The target was the bacterial TrpR-like protein YerC/YecD.

Target sequence: MNAKLRTKETAMLCQAFLALEAEEECLAFFEDLLTVQELQSIAQRLAVAQLLDQGQTYEDIARLTGASSATISRVKRALAFGADGYRLVLDRLAKAR

Starting antibody Fv, numbered sequentially along each chain: VH: QVQLLESGAVLARPGTSVKISCKASGFGILLVAIHWVKQRPGQGLEWIGGNIPYWDSTMYDPKFQGRVTITADTSTSTVFMELSSLRSEDTAVYYCARGKNMSLAYWGQGTLVTVSS VL: DIQMTQSPSSLSASVGDRVTITCKASQDIELMVSWYQQKPEKAPKSLIYYATRLEDGVPSRFSGSGSGTDYTLTISSLQPEDFATYYCLQNYLSPYTFGGGTKVEIK

All structures and effects on binding described here are computed predictions, plausible perhaps, but not measured.

## Mutant 1: VL R53K

The calculation was indifferent to VL R53K in CDR-L2. Lysine kept arginine's hydrogen bond to the backbone of target A80 but gave up its packing against target F81, suggesting that this packing mattered little. The starting design remained the template, the running best against which each mutant was compared.

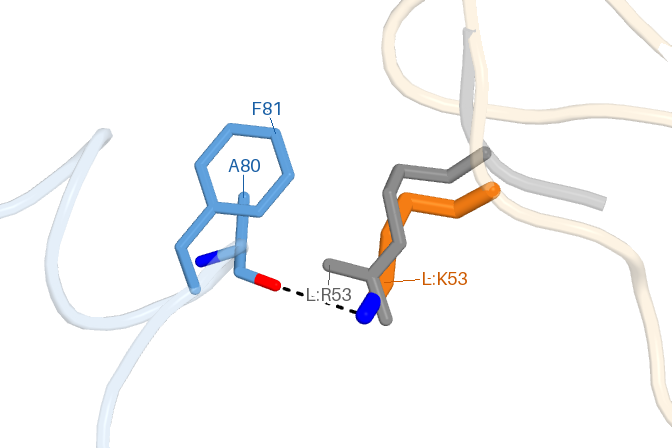
VL R53K beside target A80 and F81, with the old side chain in gray, the new one in orange and target residues in blue. In every panel, a dashed line is a polar contact in that particular model; a bond that most other predictions lack is treated as absent in the text.

## Mutant 2: VH L30Y and M59N

Together, VH L30Y and M59N were favored by the calculation. In CDR-H1, leucine had only grazed target R97, whereas tyrosine packed against it. In CDR-H2, methionine's packing on target D60 gave way to a hydrogen bond from asparagine. Aromatic rings suit arginine, and amides suit carboxylates, so either edit could have helped. Both entered the template.

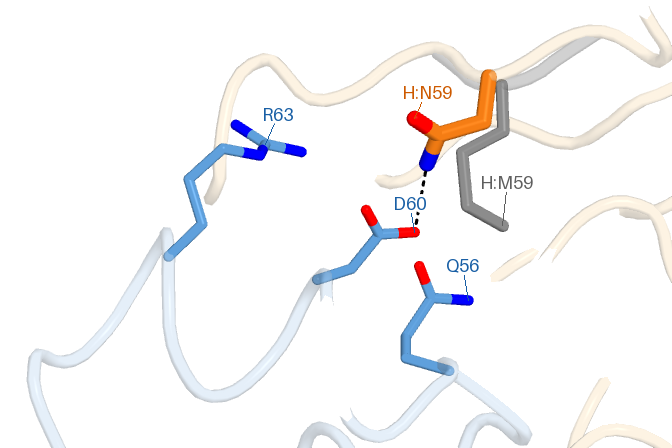
VH M59N with target Q56, D60 and R63.

## Mutant 3: VH L31Y

VH L31Y made no appreciable difference. Like leucine, this CDR-H1 tyrosine packed on target L93 and hydrogen-bonded through its backbone to target Q50. It also reached target R97, and VH Y30 gained a backbone hydrogen bond there. Extra contact with this terminal, possibly mobile residue apparently added little, and the edit was dropped.

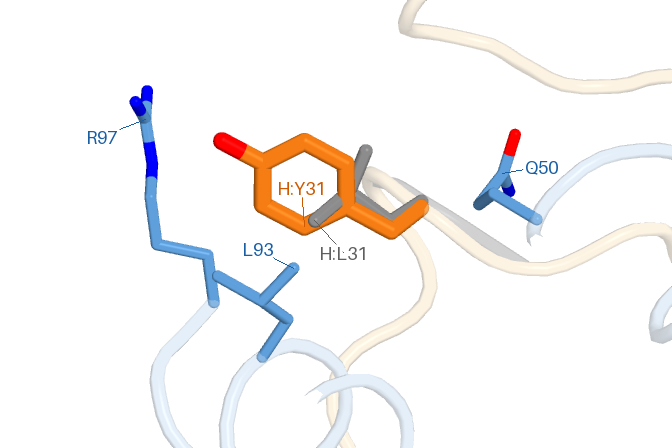
VH L31Y with target Q50, L93 and R97.

## Mutant 4: VH S103T

In CDR-H3, VH S103T was neither favored nor disfavored. Serine had just brushed target D53, and threonine made no consistent contact, so little seemed to be at stake. Although VL E30 picked up a hydrogen bond to target S73, the template kept its serine.

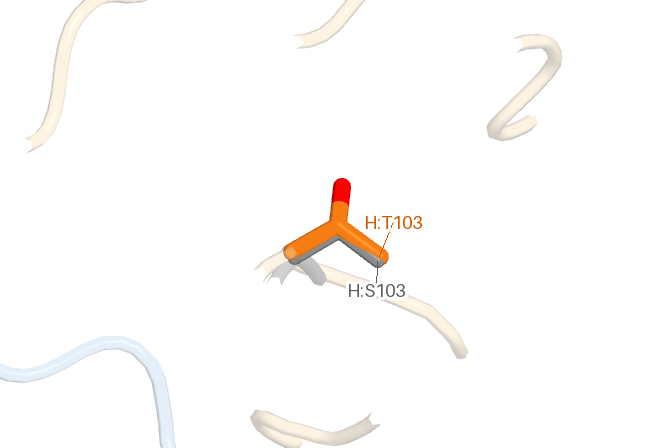
VH S103T, with no target residue near enough to be drawn.

## Mutant 5: VL L93F

The edit VL L93F also came out even and was set aside. Both leucine and phenylalanine at this CDR-L3 position lay at the fringe of target T57. A larger hydrophobic side chain presumably offers little unless it finds a surface to cover.

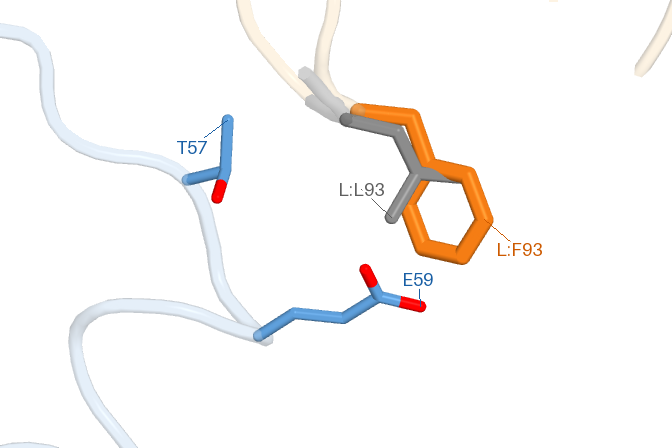
VL L93F near target T57 and E59.

## Mutant 6: VL Y92H

The calculation favored VL Y92H, which joined the template. Histidine preserved tyrosine's packing on target Y58 and added a backbone-to-backbone hydrogen bond with it. Since that bond involves no side-chain atoms, the smaller ring may have helped indirectly, by letting CDR-L3 settle closer.

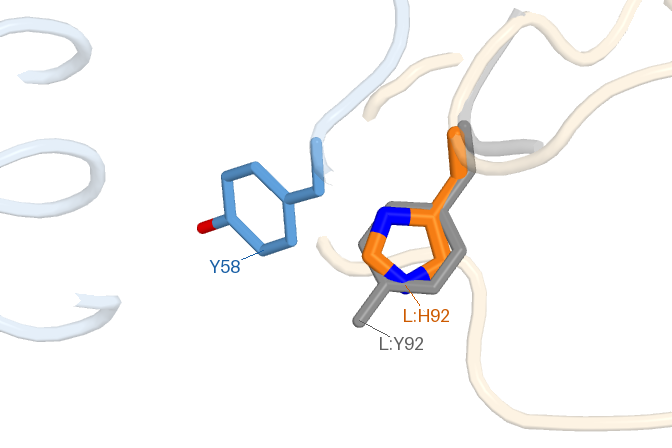
VL Y92H against target Y58.

## Mutant 7: VH G99Q

VH G99Q, in CDR-H3, was strongly disfavored and was discarded. Glutamine retained glycine's backbone hydrogen bond to target Q54 and added packing on target Q54 and G55. However, VH H35 lost its bond to the backbone of target Q54, while VH K100 and N101 lost their backbone pairing with target D53. The new side chain probably wedged apart surfaces that glycine had allowed to meet.

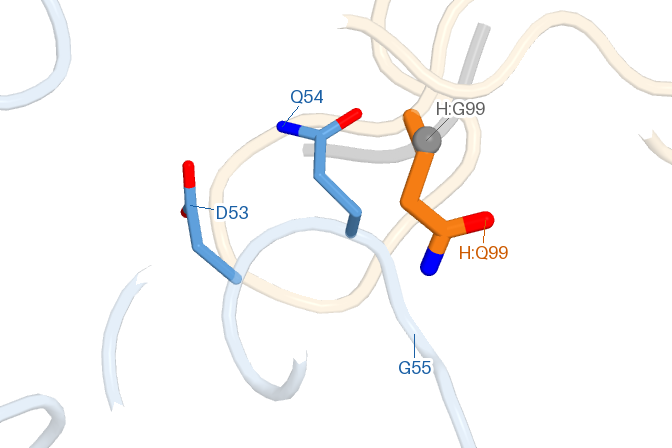
VH G99Q with target D53, Q54 and G55.

## Mutant 8: VH Y30Q

With VH Y30Q, the prediction hardly moved. Tyrosine's packing on target R97 dwindled to a glancing contact with glutamine, so the ring appeared dispensable in this background. The template retained Y30.

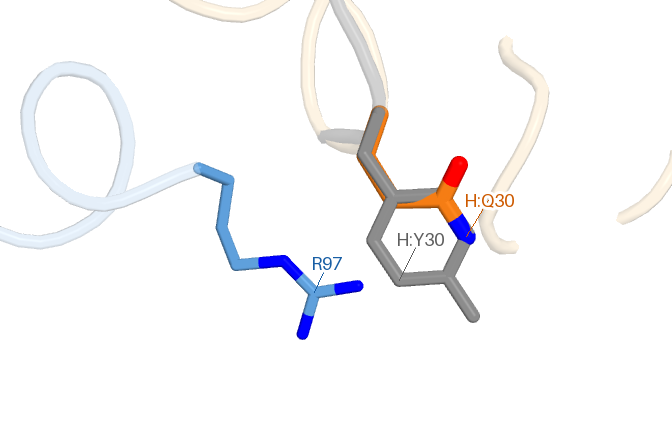
VH Y30Q beside target R97.

## Mutant 9: VH K100Y

VH K100Y was favored by the calculation and carried forward. The CDR-H3 lysine had formed a salt bridge with target D91, but it also brought a positive charge close to target R87. Tyrosine packed on and hydrogen-bonded to both, while preserving the backbone pairing with target D53. A neutral, polar ring plausibly suited this mixed-charge patch because it engaged each partner without repelling either. VL Y96 lost its packing on target G55 along the way.

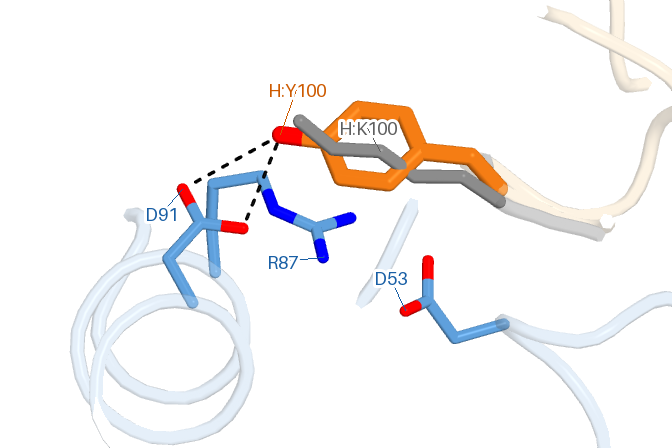
VH K100Y with target D53, R87 and D91.

## Mutant 10: VH L31Y and I52L

The calculation favored the combination of VH L31Y and I52L, and both were adopted. Y31 again added packing on target R97 to leucine's contacts with target Q50 and L93. In CDR-H2, isoleucine had packed on target Q54, whereas the differently branched leucine lay against target Q56. The earlier neutral result for L31Y hints at a role for I52L, but the template had since changed and I52L was never tried alone.

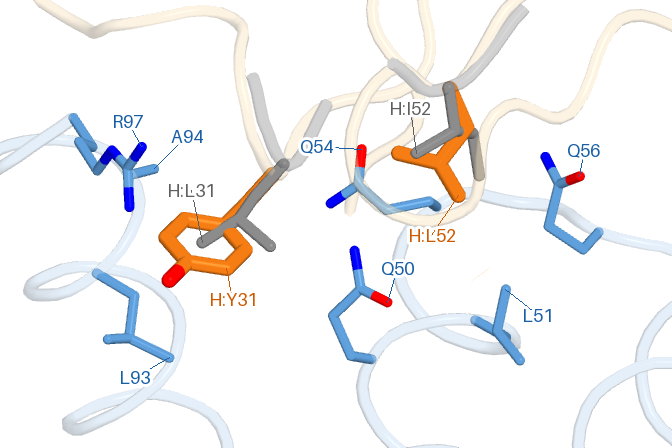
VH L31Y and I52L among target Q50, L51, Q54, Q56, L93, A94 and R97.

## Mutant 11: VH Y31F

VH Y31F proved neutral, leaving tyrosine in place. Phenylalanine reproduced the packing on target L93 and R97 and the backbone hydrogen bond to target Q50. The hydroxyl therefore seemed to contribute little.

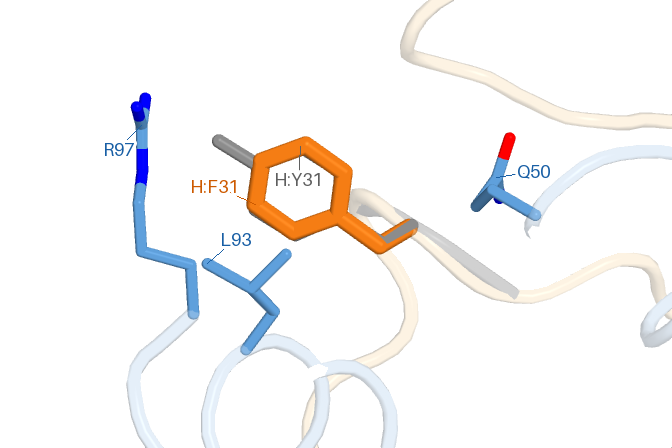
VH Y31F with target Q50, L93 and R97.

## Mutant 12: VL Y96L

VL Y96L, in CDR-L3, was favored and became part of the template. Tyrosine had hydrogen-bonded to the backbone of target G55 and packed on target G55 and T57, while leucine made only faint contact with either. These losses do not explain the gain, though a smaller side chain might have eased crowding.

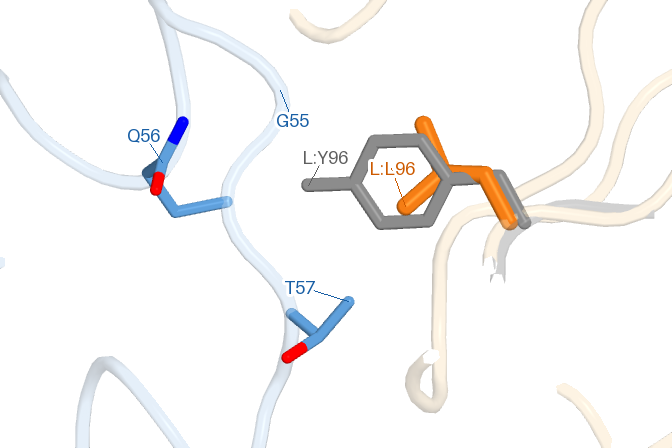
VL Y96L near target G55, Q56 and T57.

## Mutant 13: VH G99H and VL S94F

The calculation heavily disfavored VH G99H paired with VL S94F, and neither was kept. Histidine packed on target Q54 and G55 and hydrogen-bonded to the backbone of target D53 and G55. Phenylalanine traded serine's backbone hydrogen bond to target E59 for packing on target Q56, T57 and D60. Meanwhile, VH N101 and M102 lost their backbone pairing with target D53. The resemblance to G99Q points toward position 99, although S94F may have shared the cost.

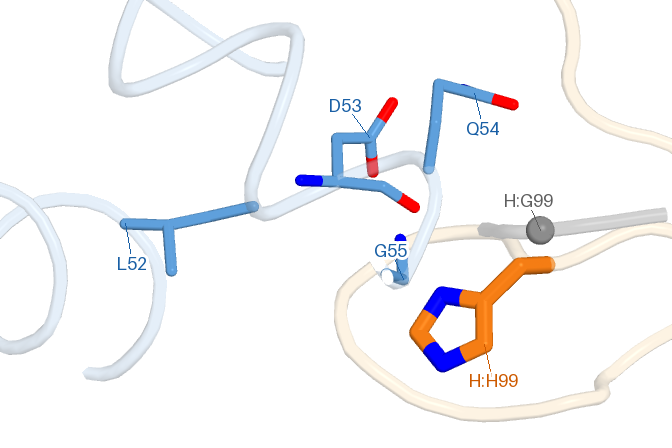
VH G99H with target L52, D53, Q54 and G55.

## Mutant 14: VH W55L

VH W55L was disfavored, so tryptophan stayed in CDR-H2. Its broad ring had covered target A47, L51 and L64 and hydrogen-bonded to target Q50. Leucine merely skimmed target L51 and L64, and its side chain has no hydrogen-bond donor. New packing of VH Y54 on target Q50 apparently could not compensate for uncovering this hydrophobic patch.

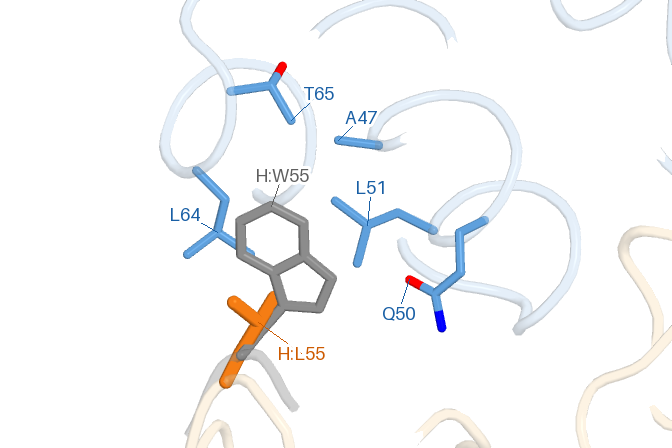
VH W55L with target A47, Q50, L51, L64 and T65.

## Mutant 15: VH G99N

VH G99N was sharply disfavored by the calculation, and glycine was retained. Asparagine kept the backbone bond to target Q54 and packed on target Q54 and G55, but VH Y100 lost its backbone pairing with target D53, and VH M102 came away from target L52 and K76. Even this shorter amide seemed too large for the space.

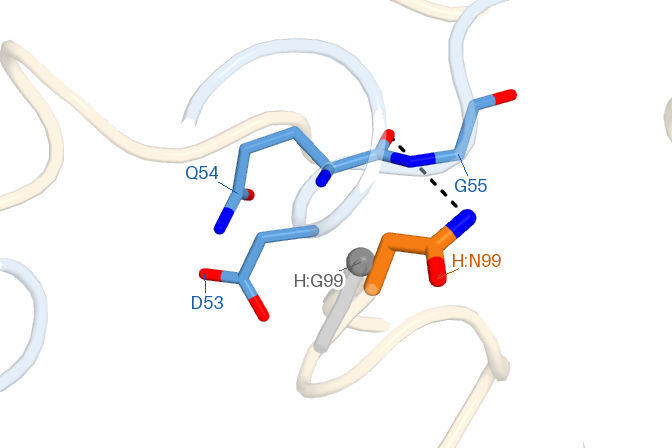
VH G99N with target D53, Q54 and G55.

## Mutant 16: VH G99L and VL N91M

Combining VH G99L with VL N91M gave a strongly disfavored mutant, which was not pursued. Leucine added packing on target Q54 and G55, while VH H35 lost its bond to target Q54 and VH Y100 its backbone pairing with target D53. In CDR-L3, methionine could not replace asparagine's hydrogen bond to the backbone of target G55. The edits were not separated, but the recurring disruption suggested that bulk at VH 99 was harmful whether polar or nonpolar.

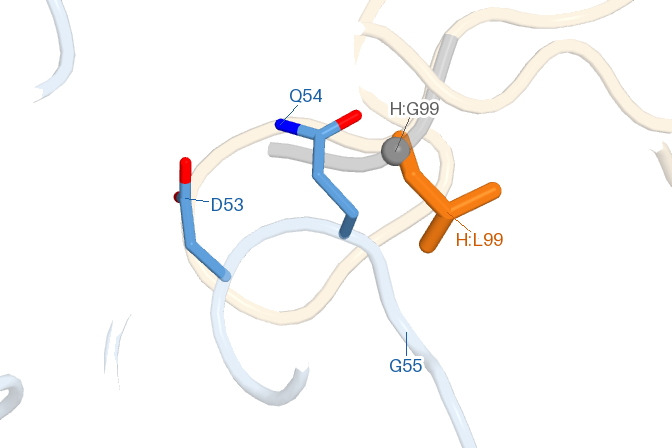
VH G99L with target D53, Q54 and G55.

## Mutant 17: VH S57Y

The calculation showed no real preference for or against VH S57Y, and the template was unchanged. Serine in CDR-H2 had made only marginal contact with target Q56, R63 and L64. Tyrosine hydrogen-bonded to target D60 and R63 and packed on target D60 and L64. The contacts do not explain why this brought no gain.

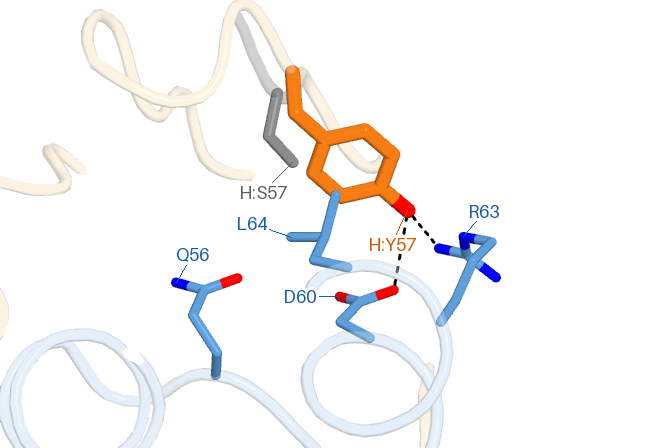
VH S57Y with target Q56, D60, R63 and L64.

## Mutant 18: VH N59Y

VH N59Y finished level with the template and was not adopted. Asparagine's hydrogen bond to target D60 was exchanged for tyrosine's hydrogen bond and packing with target Q56. This position seemed able to use either polar partner.

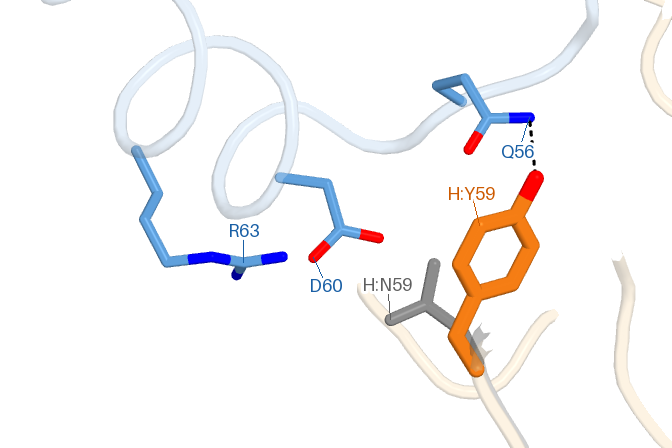
VH N59Y with target Q56, D60 and R63.

## The final design and the target's preferences

The best design was mutant 12, carrying VH L30Y, L31Y, I52L, M59N and K100Y with VL Y92H and Y96L. The calculation strongly favored it over the start, and its interface was predicted with confidence.

Final sequence: VH: QVQLLESGAVLARPGTSVKISCKASGFGIYYVAIHWVKQRPGQGLEWIGGNLPYWDSTNYDPKFQGRVTITADTSTSTVFMELSSLRSEDTAVYYCARGYNMSLAYWGQGTLVTVSS VL: DIQMTQSPSSLSASVGDRVTITCKASQDIELMVSWYQQKPEKAPKSLIYYATRLEDGVPSRFSGSGSGTDYTLTISSLQPEDFATYYCLQNHLSPLTFGGGTKVEIK

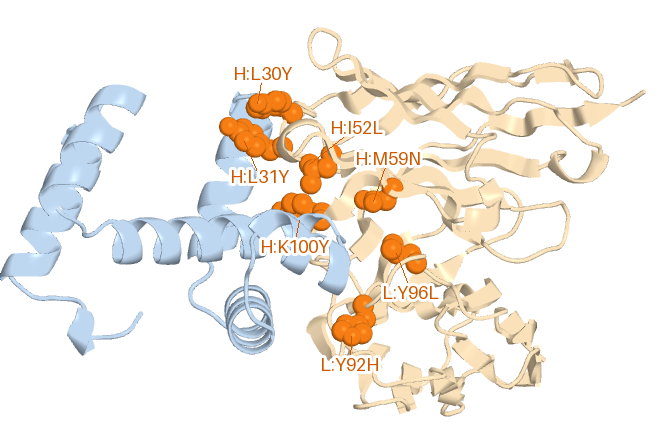
The whole final complex, with the target in pale blue, the binder in pale orange and side chains that differ from the start as orange spheres.

Above all, the predictions favored a close fit around target D53, Q54 and G55, where a helix ends. VH residues 100 to 102 paired with the backbone of target D53, VH A33, H35 and G99 held target Q54, and VL N91 bonded to target G55. Glycine was preferred at VH 99: every mutant with a side chain there lost part of this network and fared far worse.

Around that center, the calculation favored tryptophan over leucine at VH 55 for the hydrophobic patch of target A47, L51 and L64, and tyrosine over lysine at VH 100 for the opposite charges of target R87 and D91. In CDR-L3 it preferred histidine at VL 92, beside target Y58, and leucine at VL 96, each smaller than the original tyrosine. VH M102 and VL Y50 covered the surface around target K76 and A80, and VL E30 formed a salt bridge with target K76, though these positions were never varied.

VH 30, 31, 57, 59 and 103 and VL 53 and 93 each tolerated an alternative, and extra contacts there did not reliably improve predicted binding. The predictions argued against shrinking VH W55, against a positive charge beside target R87 and, most firmly, against adding bulk where the binder's backbone has to meet the target's.